Mutating an antibody Fv against a bacterial DUF5615 domain-containing protein

Target sequence: MSAARLYVDEDVHSAVAAQLRRRGYDVTSAGESGNLGASDGAQLEFAAFQGRAILTFNVGDFCRLHTEYIRTGREHCGVIVSDQVPIGEVVKRCVRLLSTLTADELRGDTQFLGSWR

Starting antibody Fv: VH: DVQLQESGPSLVKPSQTLSLTCSVTGDSVGRNIWSWIRKFPGNRLEYMGYVPFFGSPNYNPSLKSRISITRDTSKNQYYLDLNSVTTEDTATYYCANGGPFYWGQGTLVTVSA VL: DIVLTQSPATLSVTPGNSVSLSCRASQSVNSNLHWYQQKSHESPRLLIKAASTRVSGIPSRFSGSGSGTDFTLSINSVETEDFGMYFCQQNKTSTLTFGGGTKLEIK

In silico complex, binder last:
């Protein structure tokens, strides 16, 4: 079972990607991919194109996009949404999630990071 | 299992438009990213572009002025149009889904007067 | 564009021996590097995704390694069915590129 790979949306502090990467997780970001300023739909689609779950603070838009994916039979590699909490808390919760769920378990699913306190 | 099959002319004259169809079974063209890739004589591969389900098609900058990729979900097909072709556009053309890609069989298109 | 340089261009090997194929990127692609095999008269087949993840159904003698700019595809105990072209491909950016290929041929 393979660990999930992450794509960090532009609204998430860049230090989150760096700290997760230092802990050995496979993480890229919107900035590293040349996708700053792209729409939320384009971000999710590009994350899926790279085989990555997306981490975002934009809960409303990505929950709507997830619903659209389900209604239209589209598949993403996972949507992880969070309220804006301190960087250390985001990192801690991501580590708990990524150490517990595989890429396959995240595929097509939505996770609220607050559930991983 | 997803299967992709290219179809279209094998010979096109210079200055004309090269038009190809990819027919898809086992998946919907409305659900994934669908790409065109070509292989030149000498085994060089060139990524041409893709049609996403959100936003506009994404094209290789070297082709941007000549290329159009579109889809028809009712026929479960997507298309390549390459305008103003020259003999340098002679290649085997592949449709593919994803990226990492799963490829069709390819179709050789020769551009010759 | 991110240039992928594959070496060697041609690699001659006796079946049963092991080989390593190199792919170098002009800038970091993180782990967004994928390996394909293309045999004569066939379409490309995905072997390794995301630098090191073997695709289901690919024999365990194939493995990938590396990150950033330097990547290797290894084939342990080459079999006669393995001869053909090998390509690397990156999707770090939306302008995807391929390497020039390595031809694996019988010695």
């Amino acid at each position: 079972m393979s660990a999930a790979r992450l794509y960090v949306d532009e609204d998430v502090h860049s230090a989150v990607a760096a700290q997760l990467r230092r802990r050995g997780y496979d993480v890229t970001s919107a900035g590293e991919s040349g996708n700053l300023g792209a729409s939320d739909g384009a971000q999710l689609e590009f994350a899926a194109f790279q085989g990555r779950a997306i981490l975002t603070f934009n809960v409303g838009d990505f929950c709507r996009l997830h619903t659209e994916y389900i209604r239209t039979g589209r598949e993403h590699c996972g949507v992880i949404v969070s309220d804006q909490v301190p960087i250390g808390e985001v990192v801690k919760r991501c580590v708990r999630l990524l150490s517990t769920l595989t890429a396959d378990e995240l595929r097509g699913d939505t996770q609220f990071l607050g559930s991983w306190r | 299992d997803v299967q992709l099959q290219e179809s279209g002319p094998s010979l096109v004259k210079p200055s004309q438009t090269l038009s190809l169809t990819c027919s898809v079974t086992g998946d919907s063209v409305g659900r994934n990213i669908w790409s065109w890739i070509r292989k030149f004589p000498g085994n060089r591969l060139e990524y041409m572009g893709y049609v996403p389900f959100f936003g506009s098609p994404n094209y290789n900058p070297s082709l941007k002025s000549r290329i159009s990729i579109t889809r028809d979900t009712s026929k479960n097909q997507y298309y390549l149009d390459l305008n103003s072709v020259t003999t340098e556009d002679t290649a085997t053309y592949y449709c593919a889904n994803g990226g990492p890609f799963y490829w069709g069989q390819g179709t050789l298109v020769t551009v010759s007067a | 564009d991110i240039v992928l340089t594959q070496s060697p261009a041609t690699l001659s090997v006796t079946p049963g021996n092991s080989v390593s194929l190199s792919c170098r990127a002009s800038q970091s692609v993180n782990s967004n590097l994928h390996w394909y095999q293309q045999k004569s008269h066939e379409s490309p087949r995905l072997l390794i995704k995301a630098a090191s993840t073997r695709v289901s159904g690919i024999p365990s003698r194939f493995s990938g390694s590396g990150s950033g700019t330097d990547f290797t595809l290894s084939i342990n105990s080459v079999e006669t069915e393995d001869f053909g072209m090998y390509f690397c491909q990156q999707n770090k950016t939306s302008t995807l590129t391929f390497g020039g290929g390595t031809k694996l041929e019988i010695k």

The target was a bacterial DUF5615 domain-containing protein, possibly just one domain of it. Residues are numbered sequentially along each chain, not by an antibody numbering scheme. All structures and binding outcomes here were predicted, and none was measured.

The site centred on a helical stretch bearing target Glu45, Phe46, Phe49 and Gln50. On one side, heavy-chain Phe53 and Phe54 covered a patch that included target Glu45, Leu65, Tyr69 and Arg74, while heavy-chain Ile33 lay against target Glu45 and Phe49. On the other, light-chain Ser31 and Asn32 formed hydrogen bonds within a charged cluster of target Arg5, Asp26 and Arg52. Light-chain CDR-L3 reached target Glu32, Phe49 and Gln50. Each trial was made from, and compared with, the best design so far, called the working design.

Trial 1. Heavy-chain Phe54 to Ile was combined with light-chain Ser94 to Tyr, and predicted affinity decreased sharply. The Phe54 ring, in CDR-H2, had rested against target Gly41, Glu45, Leu65, Glu68 and Tyr69, whereas Ser94, in CDR-L3, only grazed target Phe46. The variant could not be placed reliably on the target. Isoleucine may have covered the broad patch poorly, or tyrosine may have been too bulky, and the starting design was retained.

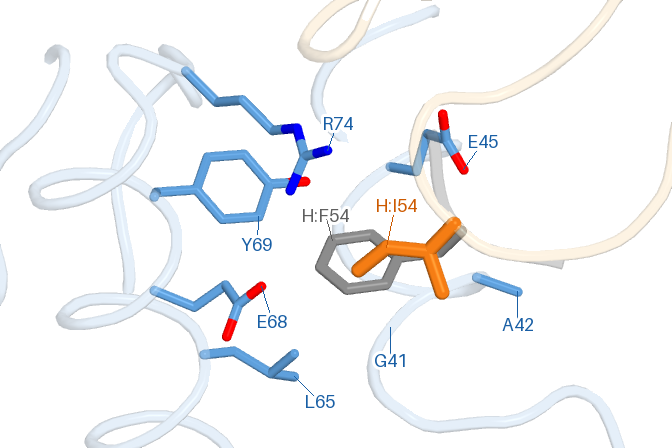
Heavy-chain Phe54 to Ile, overlaid on the earlier pose, with the old side chain gray, the new one orange and target residues including Glu45, Leu65 and Tyr69 blue. Each close-up shows one of several predicted models, with close polar atoms joined by dashes; the discussion ignores those that don't recur across predictions.

Trial 2. Light-chain Ser94 to Phe, together with light-chain Leu96 to Met, ranked far lower. Leu96 had supplied a hydrophobic contact from CDR-L3 to target Phe49, and again no dependable pose emerged. Both variants with an aromatic ring at position 94 had now fared badly, which hinted at limited room there, although each carried a second mutation.

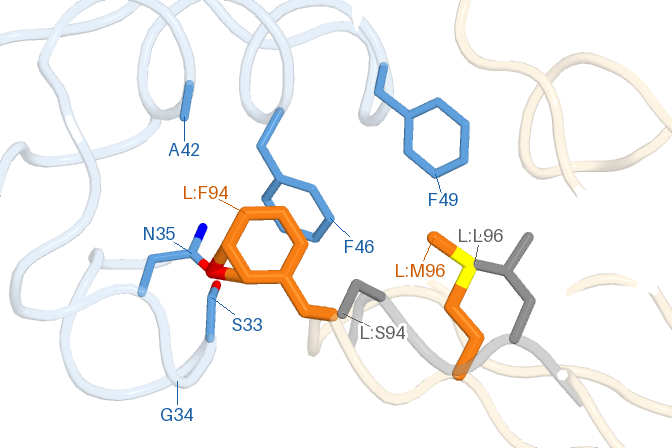
Light-chain Ser94 to Phe and Leu96 to Met near target Asn35, Phe46 and Phe49.

Trial 3. With heavy-chain Ile33 to Ala and light-chain Lys92 to His, computed binding went up greatly. Ala33, in CDR-H1, stayed against target Glu45 and Phe49 and added a backbone hydrogen bond to Glu45. In CDR-L3, Lys92 had leaned on target Glu32. His92 lay against target Thr28 instead, kept the backbone bond to target Gln50 and made another to target Ser33. A compact polar ring may have settled better than a flexible lysine, but the credit could not be divided. Both mutations entered the working design.

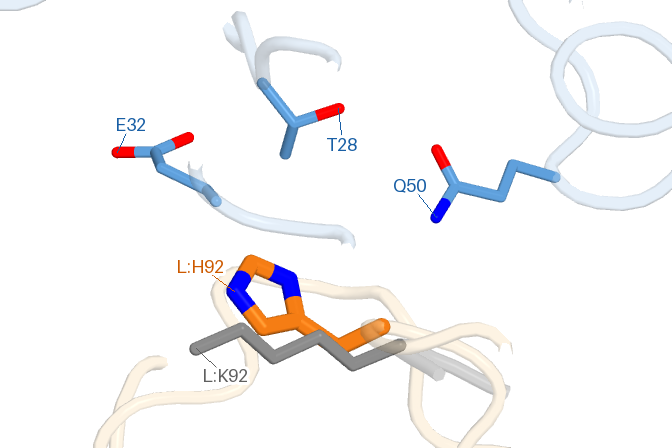
Light-chain Lys92 to His with target Thr28, Glu32 and Gln50.

Trial 4. Heavy-chain Asn32 to Phe and heavy-chain Phe53 to Val left predicted affinity about the same. CDR-H1 position 32 only brushed target Glu45 and Arg74 with either side chain. Val53 preserved the backbone bond to target Glu45 and contact with Arg74, but no longer reached target Tyr69, and heavy-chain Phe54 lost touch with target Leu65. The ring at position 53 therefore seemed dispensable, at least in this pairing. Neither mutation was kept.

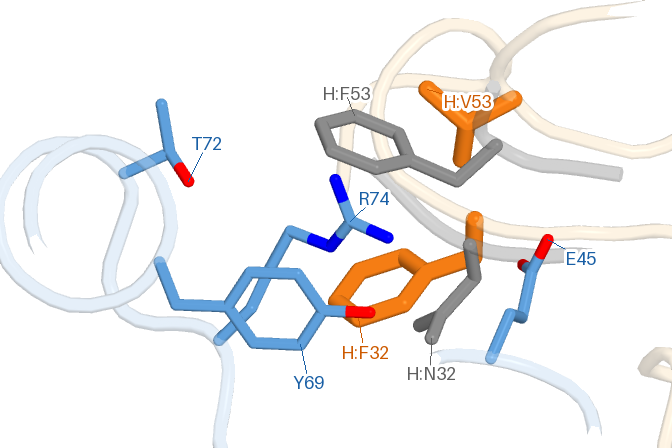
Heavy-chain Phe53 to Val and Asn32 to Phe near target Glu45, Tyr69 and Arg74.

Trial 5. Light-chain Ser94 to Pro was expected to enhance affinity. The serine backbone had been hydrogen-bonded to that of target Ser33, and proline exchanged this for contact with target Asn35 and Phe46. Nearby, light-chain Asn30 gained a hydrogen bond to target Thr28, and light-chain His92 gained one to the backbone of target Glu32. Proline probably offered a small nonpolar surface while steadying the loop. It joined the working design.

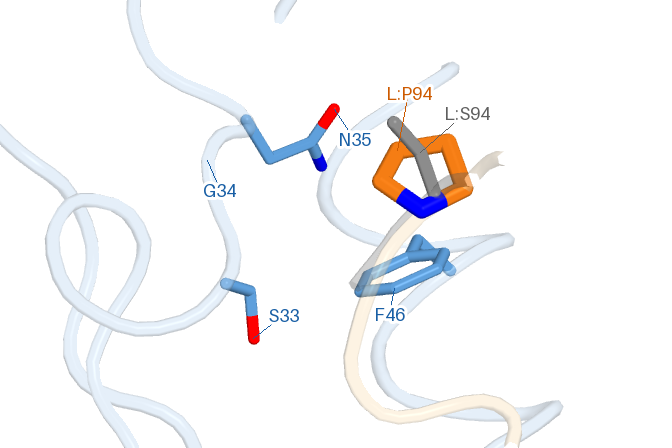
Light-chain Ser94 to Pro beside target Ser33, Asn35 and Phe46.

Trial 6. Heavy-chain Ala33 to Leu made no appreciable difference to computed binding. Alanine had touched target Glu45 and Phe49, while leucine touched only Phe49, which also gained contact with heavy-chain Phe101 and light-chain Leu96. More hydrophobic cover on that ring was evidently not enough by itself, and Ala33 stayed.

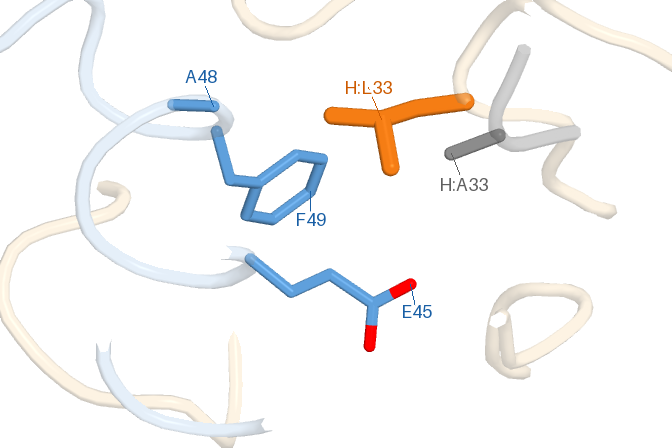
Heavy-chain Ala33 to Leu near target Glu45 and Phe49, with the old binder overlaid on the new pose.

Trial 7. Pairing heavy-chain Gly98 to Leu with light-chain Asn32 to Ser was expected to hurt. Leu98, in CDR-H3, reached target Phe49, which glycine had scarcely met. In CDR-L1, however, Asn32 had hydrogen-bonded to target Arg5 and Arg52 and rested against Gln50, and the shorter serine only skimmed them. Those lost bonds were a plausible cause, though a cost from replacing the flexible glycine could not be excluded. The pair was discarded.

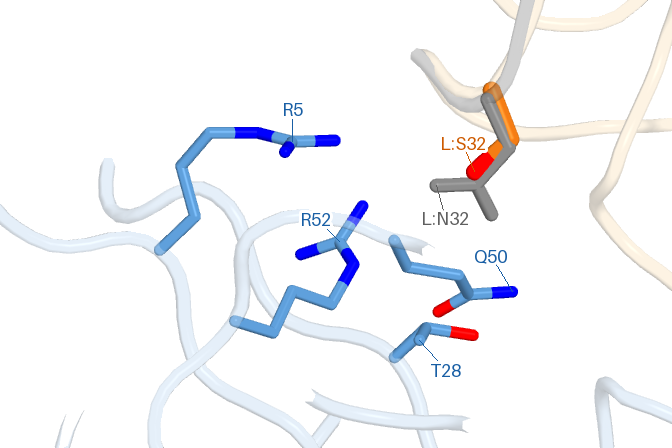
Light-chain Asn32 to Ser facing target Arg5, Gln50 and Arg52.

Trial 8. Predicted affinity decreased with light-chain Thr93 to Tyr. This CDR-L3 threonine had been at the fringe of target Ser33 and Phe46, and tyrosine made fuller contact with Ser33. Meanwhile, light-chain Asn30 switched its hydrogen bond from target Thr28 to Arg52. The large ring may have disturbed the surrounding loops more than its contact was worth, so threonine remained.

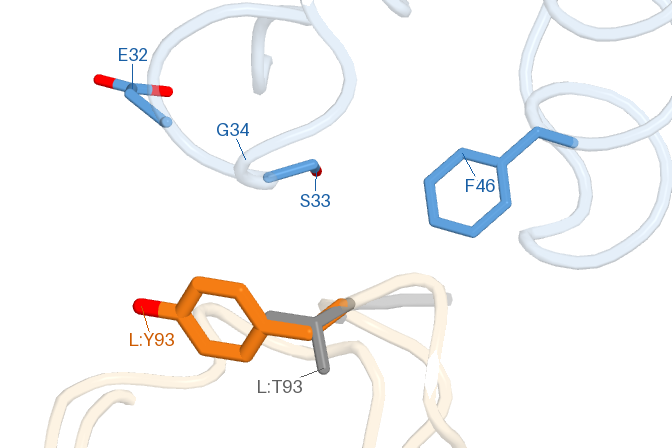
Light-chain Thr93 to Tyr near target Ser33 and Phe46.

Trial 9. Light-chain His92 to Ser sent computed binding down steeply. Histidine had lain against target Glu32 and hydrogen-bonded to its backbone, while its own backbone bonded to target Ser33 and Gln50. Serine kept only the Ser33 bond, and light-chain Asn30 lost its bond to target Thr28. This single mutation showed that His92 mattered, probably because its ring both filled space and supplied a polar partner. His92 was retained.

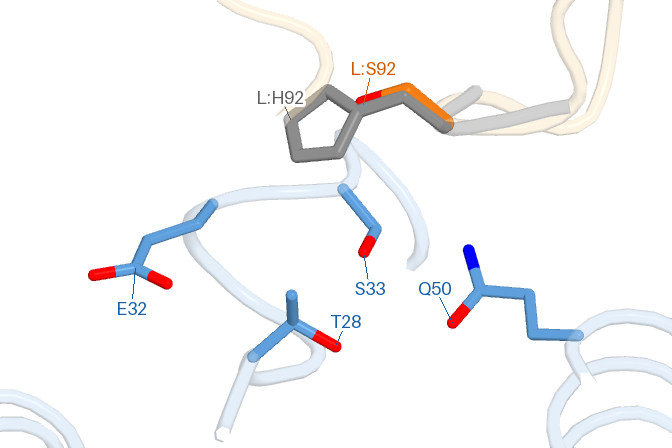
Light-chain His92 to Ser with target Glu32, Ser33 and Gln50.

Trial 10. Heavy-chain Ala33 to Leu, this time with heavy-chain Pro100 to Thr, ranked higher. Leu33 touched both target Glu45 and Phe49. Light-chain Thr93 and Leu96 gained contact with target Ser33 and Phe49 respectively, although light-chain Pro94 left target Asn35 and heavy-chain Arg31 lost a backbone bond to target Arg74. Neither residue at CDR-H3 position 100 contacted the target consistently. Since Leu33 alone had been neutral, Thr100 appeared to make the difference in this pairing, perhaps indirectly through loop shape. Both mutations were carried forward.

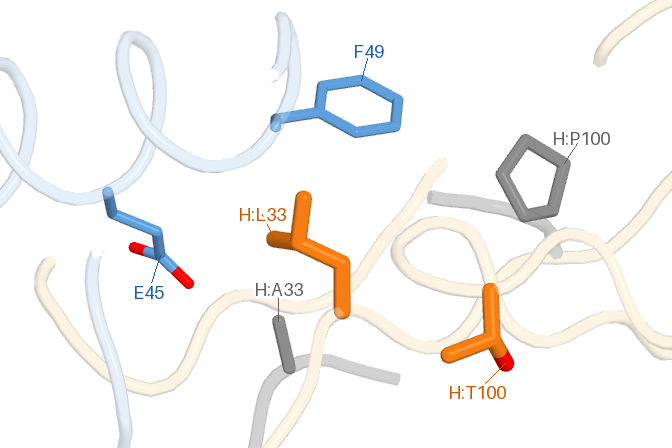
Heavy-chain Ala33 to Leu and Pro100 to Thr with target Glu45 and Phe49.

Trial 11. Heavy-chain Leu33 to Pro was expected to reduce affinity. Proline stayed against target Glu45 but lost Phe49, and heavy-chain Arg31 came away from target Arg74. Even alanine had reached Phe49, so size was an unlikely explanation. Proline's constrained backbone may instead have reshaped CDR-H1. The working design kept Leu33.

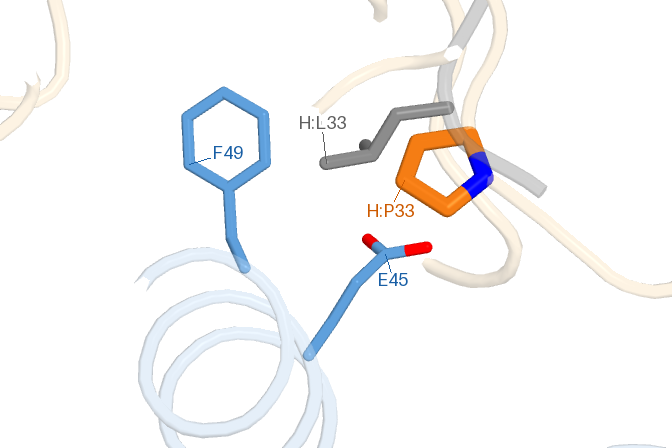
Heavy-chain Leu33 to Pro beside target Glu45 and Phe49.

Trial 12. Light-chain Thr93 to Leu ranked lower and was dropped. Both side chains sat against target Ser33, so the contacts did not explain the result. With tyrosine also unfavorable, a small polar residue seemed to suit this position better than a larger, more hydrophobic one.

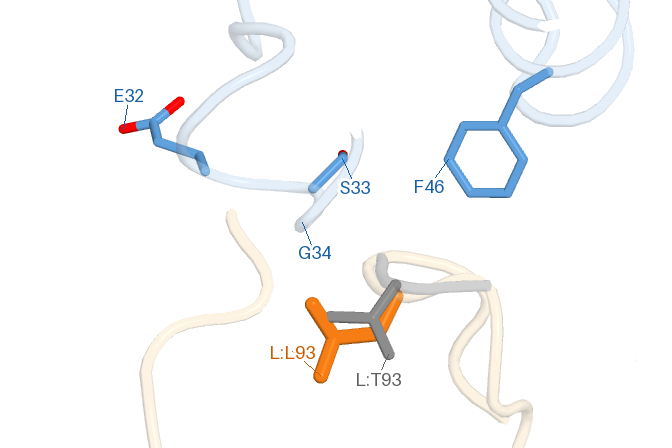
Light-chain Thr93 to Leu near target Glu32, Ser33 and Phe46.

Trial 13. After light-chain Asn32 to Tyr, predicted affinity decreased markedly. In the working design, Asn32 hydrogen-bonded to target Arg5, Thr28 and Arg52 and lay against Gln50. The tyrosine variant had no trustworthy pose and was set aside. A long ring with a hydroxyl at its tip probably could not fit where the short amide had met those polar groups.

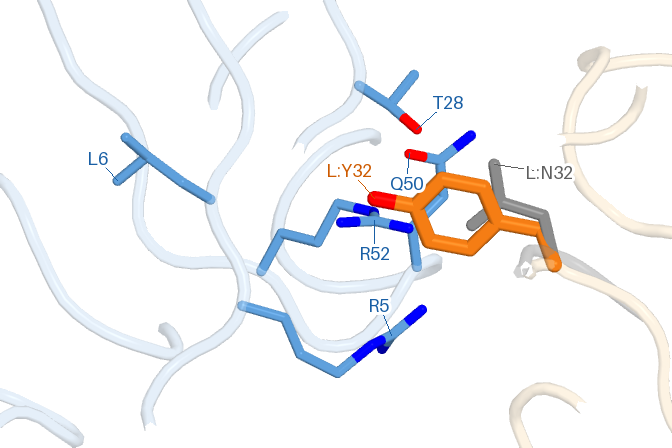
Light-chain Asn32 to Tyr, overlaid on the earlier pose, with target Arg5, Thr28, Gln50 and Arg52.

Trial 14. Heavy-chain Pro52 to Ile ranked about level with the working design. This CDR-H2 proline had made only glancing contact with target Glu45. Isoleucine settled against target Ala42 and Glu45, and heavy-chain Phe54 also gained contact with Glu45. There seemed to be room for the branched side chain but little reward for it, and it was not adopted.

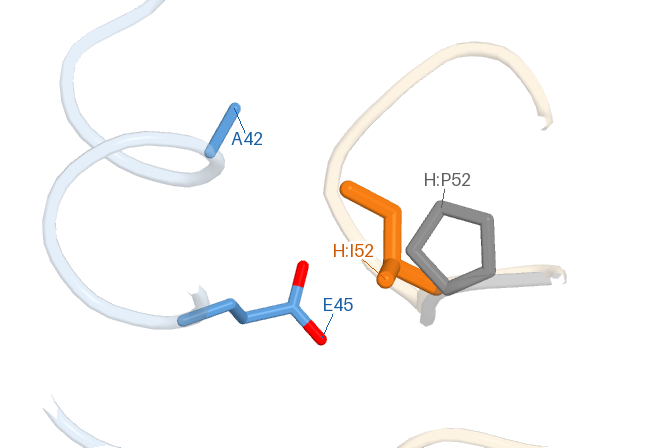
Heavy-chain Pro52 to Ile beside target Ala42 and Glu45.

Trial 15. Light-chain His92 to Trp was expected to hurt badly. Histidine had been nestled against target Glu32 and Ser33, with hydrogen bonds to those residues and Gln50, whereas the tryptophan variant yielded no credible complex. Its double ring was probably too large. Both shrinking and enlarging His92 had been costly, suggesting a close fit, and it stayed.

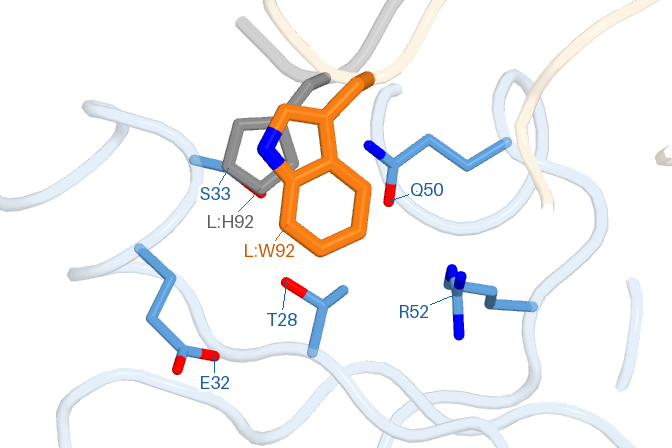
Light-chain His92 to Trp among target Thr28, Glu32, Ser33 and Gln50.

Trial 16. Computed binding went far down with light-chain Asn30 to Leu and light-chain Pro94 to Glu. Asn30, in CDR-L1, had hydrogen-bonded to target Thr28, and Pro94 had rested on target Phe46. The variant's placement was too uncertain to show new contacts. Leucine's side chain cannot hydrogen-bond, and glutamate would put a charge beside a nonpolar ring, so either could have been responsible. Neither was kept.

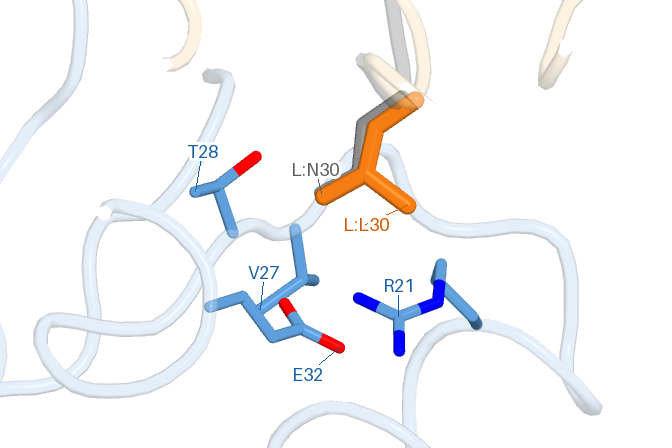
Light-chain Asn30 to Leu, overlaid on the earlier pose, near target Arg21, Thr28 and Glu32.

Trial 17. Heavy-chain Leu33 to Val plus light-chain Asn32 to Gln was expected to reduce affinity. Val33 kept contact with target Glu45 but lost Phe49, as proline had. Gln32 preserved the bonds to target Arg5 and Arg52 and added one to the backbone of Gln50, but gave up target Thr28. Either loss might have accounted for the decrease, and the working design was unchanged.

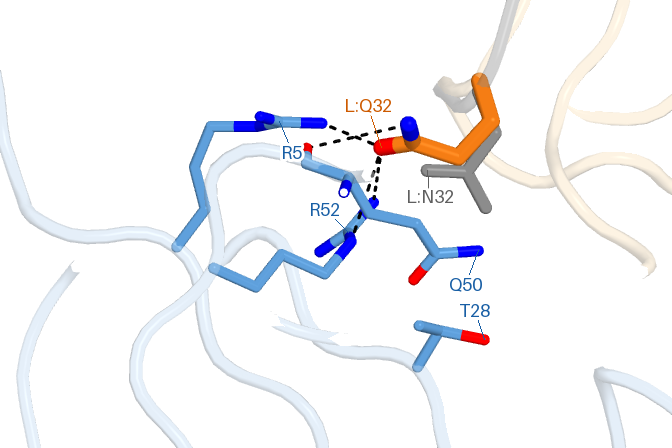
Light-chain Asn32 to Gln with target Arg5, Thr28, Gln50 and Arg52.

The best design overall was the one from trial 10, which ranked far higher than the start and had a confidently predicted interface. Relative to the start, it carried heavy-chain Ile33 to Leu and Pro100 to Thr, and light-chain Lys92 to His and Ser94 to Pro.

Final antibody Fv: VH: DVQLQESGPSLVKPSQTLSLTCSVTGDSVGRNLWSWIRKFPGNRLEYMGYVPFFGSPNYNPSLKSRISITRDTSKNQYYLDLNSVTTEDTATYYCANGGTFYWGQGTLVTVSA VL: DIVLTQSPATLSVTPGNSVSLSCRASQSVNSNLHWYQQKSHESPRLLIKAASTRVSGIPSRFSGSGSGTDFTLSINSVETEDFGMYFCQQNHTPTLTFGGGTKLEIK

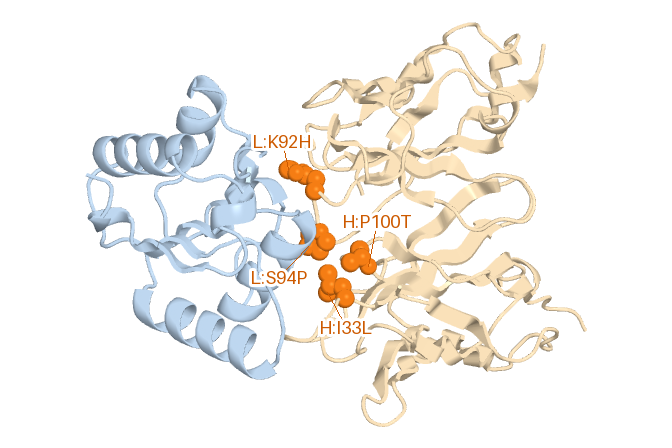
The whole final complex, with the target pale blue, the binder pale orange and the side chains that differ from the start as orange spheres.

On the light-chain side, the predictions favored closely sized polar side chains: His92 against target Glu32 and Ser33, and Asn32 among target Arg5, Thr28 and Arg52. Light-chain Asn30 and Ser31 completed that hydrogen-bond network, though neither was tested alone. Small residues suited the positions after His92, with light-chain Thr93 beside target Ser33 and Pro94 against target Phe46.

On the heavy-chain side, the predictions favored a nonpolar residue at position 33 that stayed in touch with target Phe49, such as alanine or leucine, with leucine pulling ahead only alongside heavy-chain Thr100. Heavy-chain Phe54 covered target Gly41, Leu65 and Tyr69 and looked worth preserving, although its only replacement came in a pair. Heavy-chain positions 32, 52 and 53 appeared more tolerant.

The predictions argued against serine or tryptophan at light-chain 92, tyrosine at light-chain 32, bulk at light-chain 93 and proline at heavy-chain 33. Less certainly, they disfavored aromatic or acidic residues at light-chain 94. Simply adding hydrophobic contact was not enough, and the designs that ranked highest kept the polar network intact.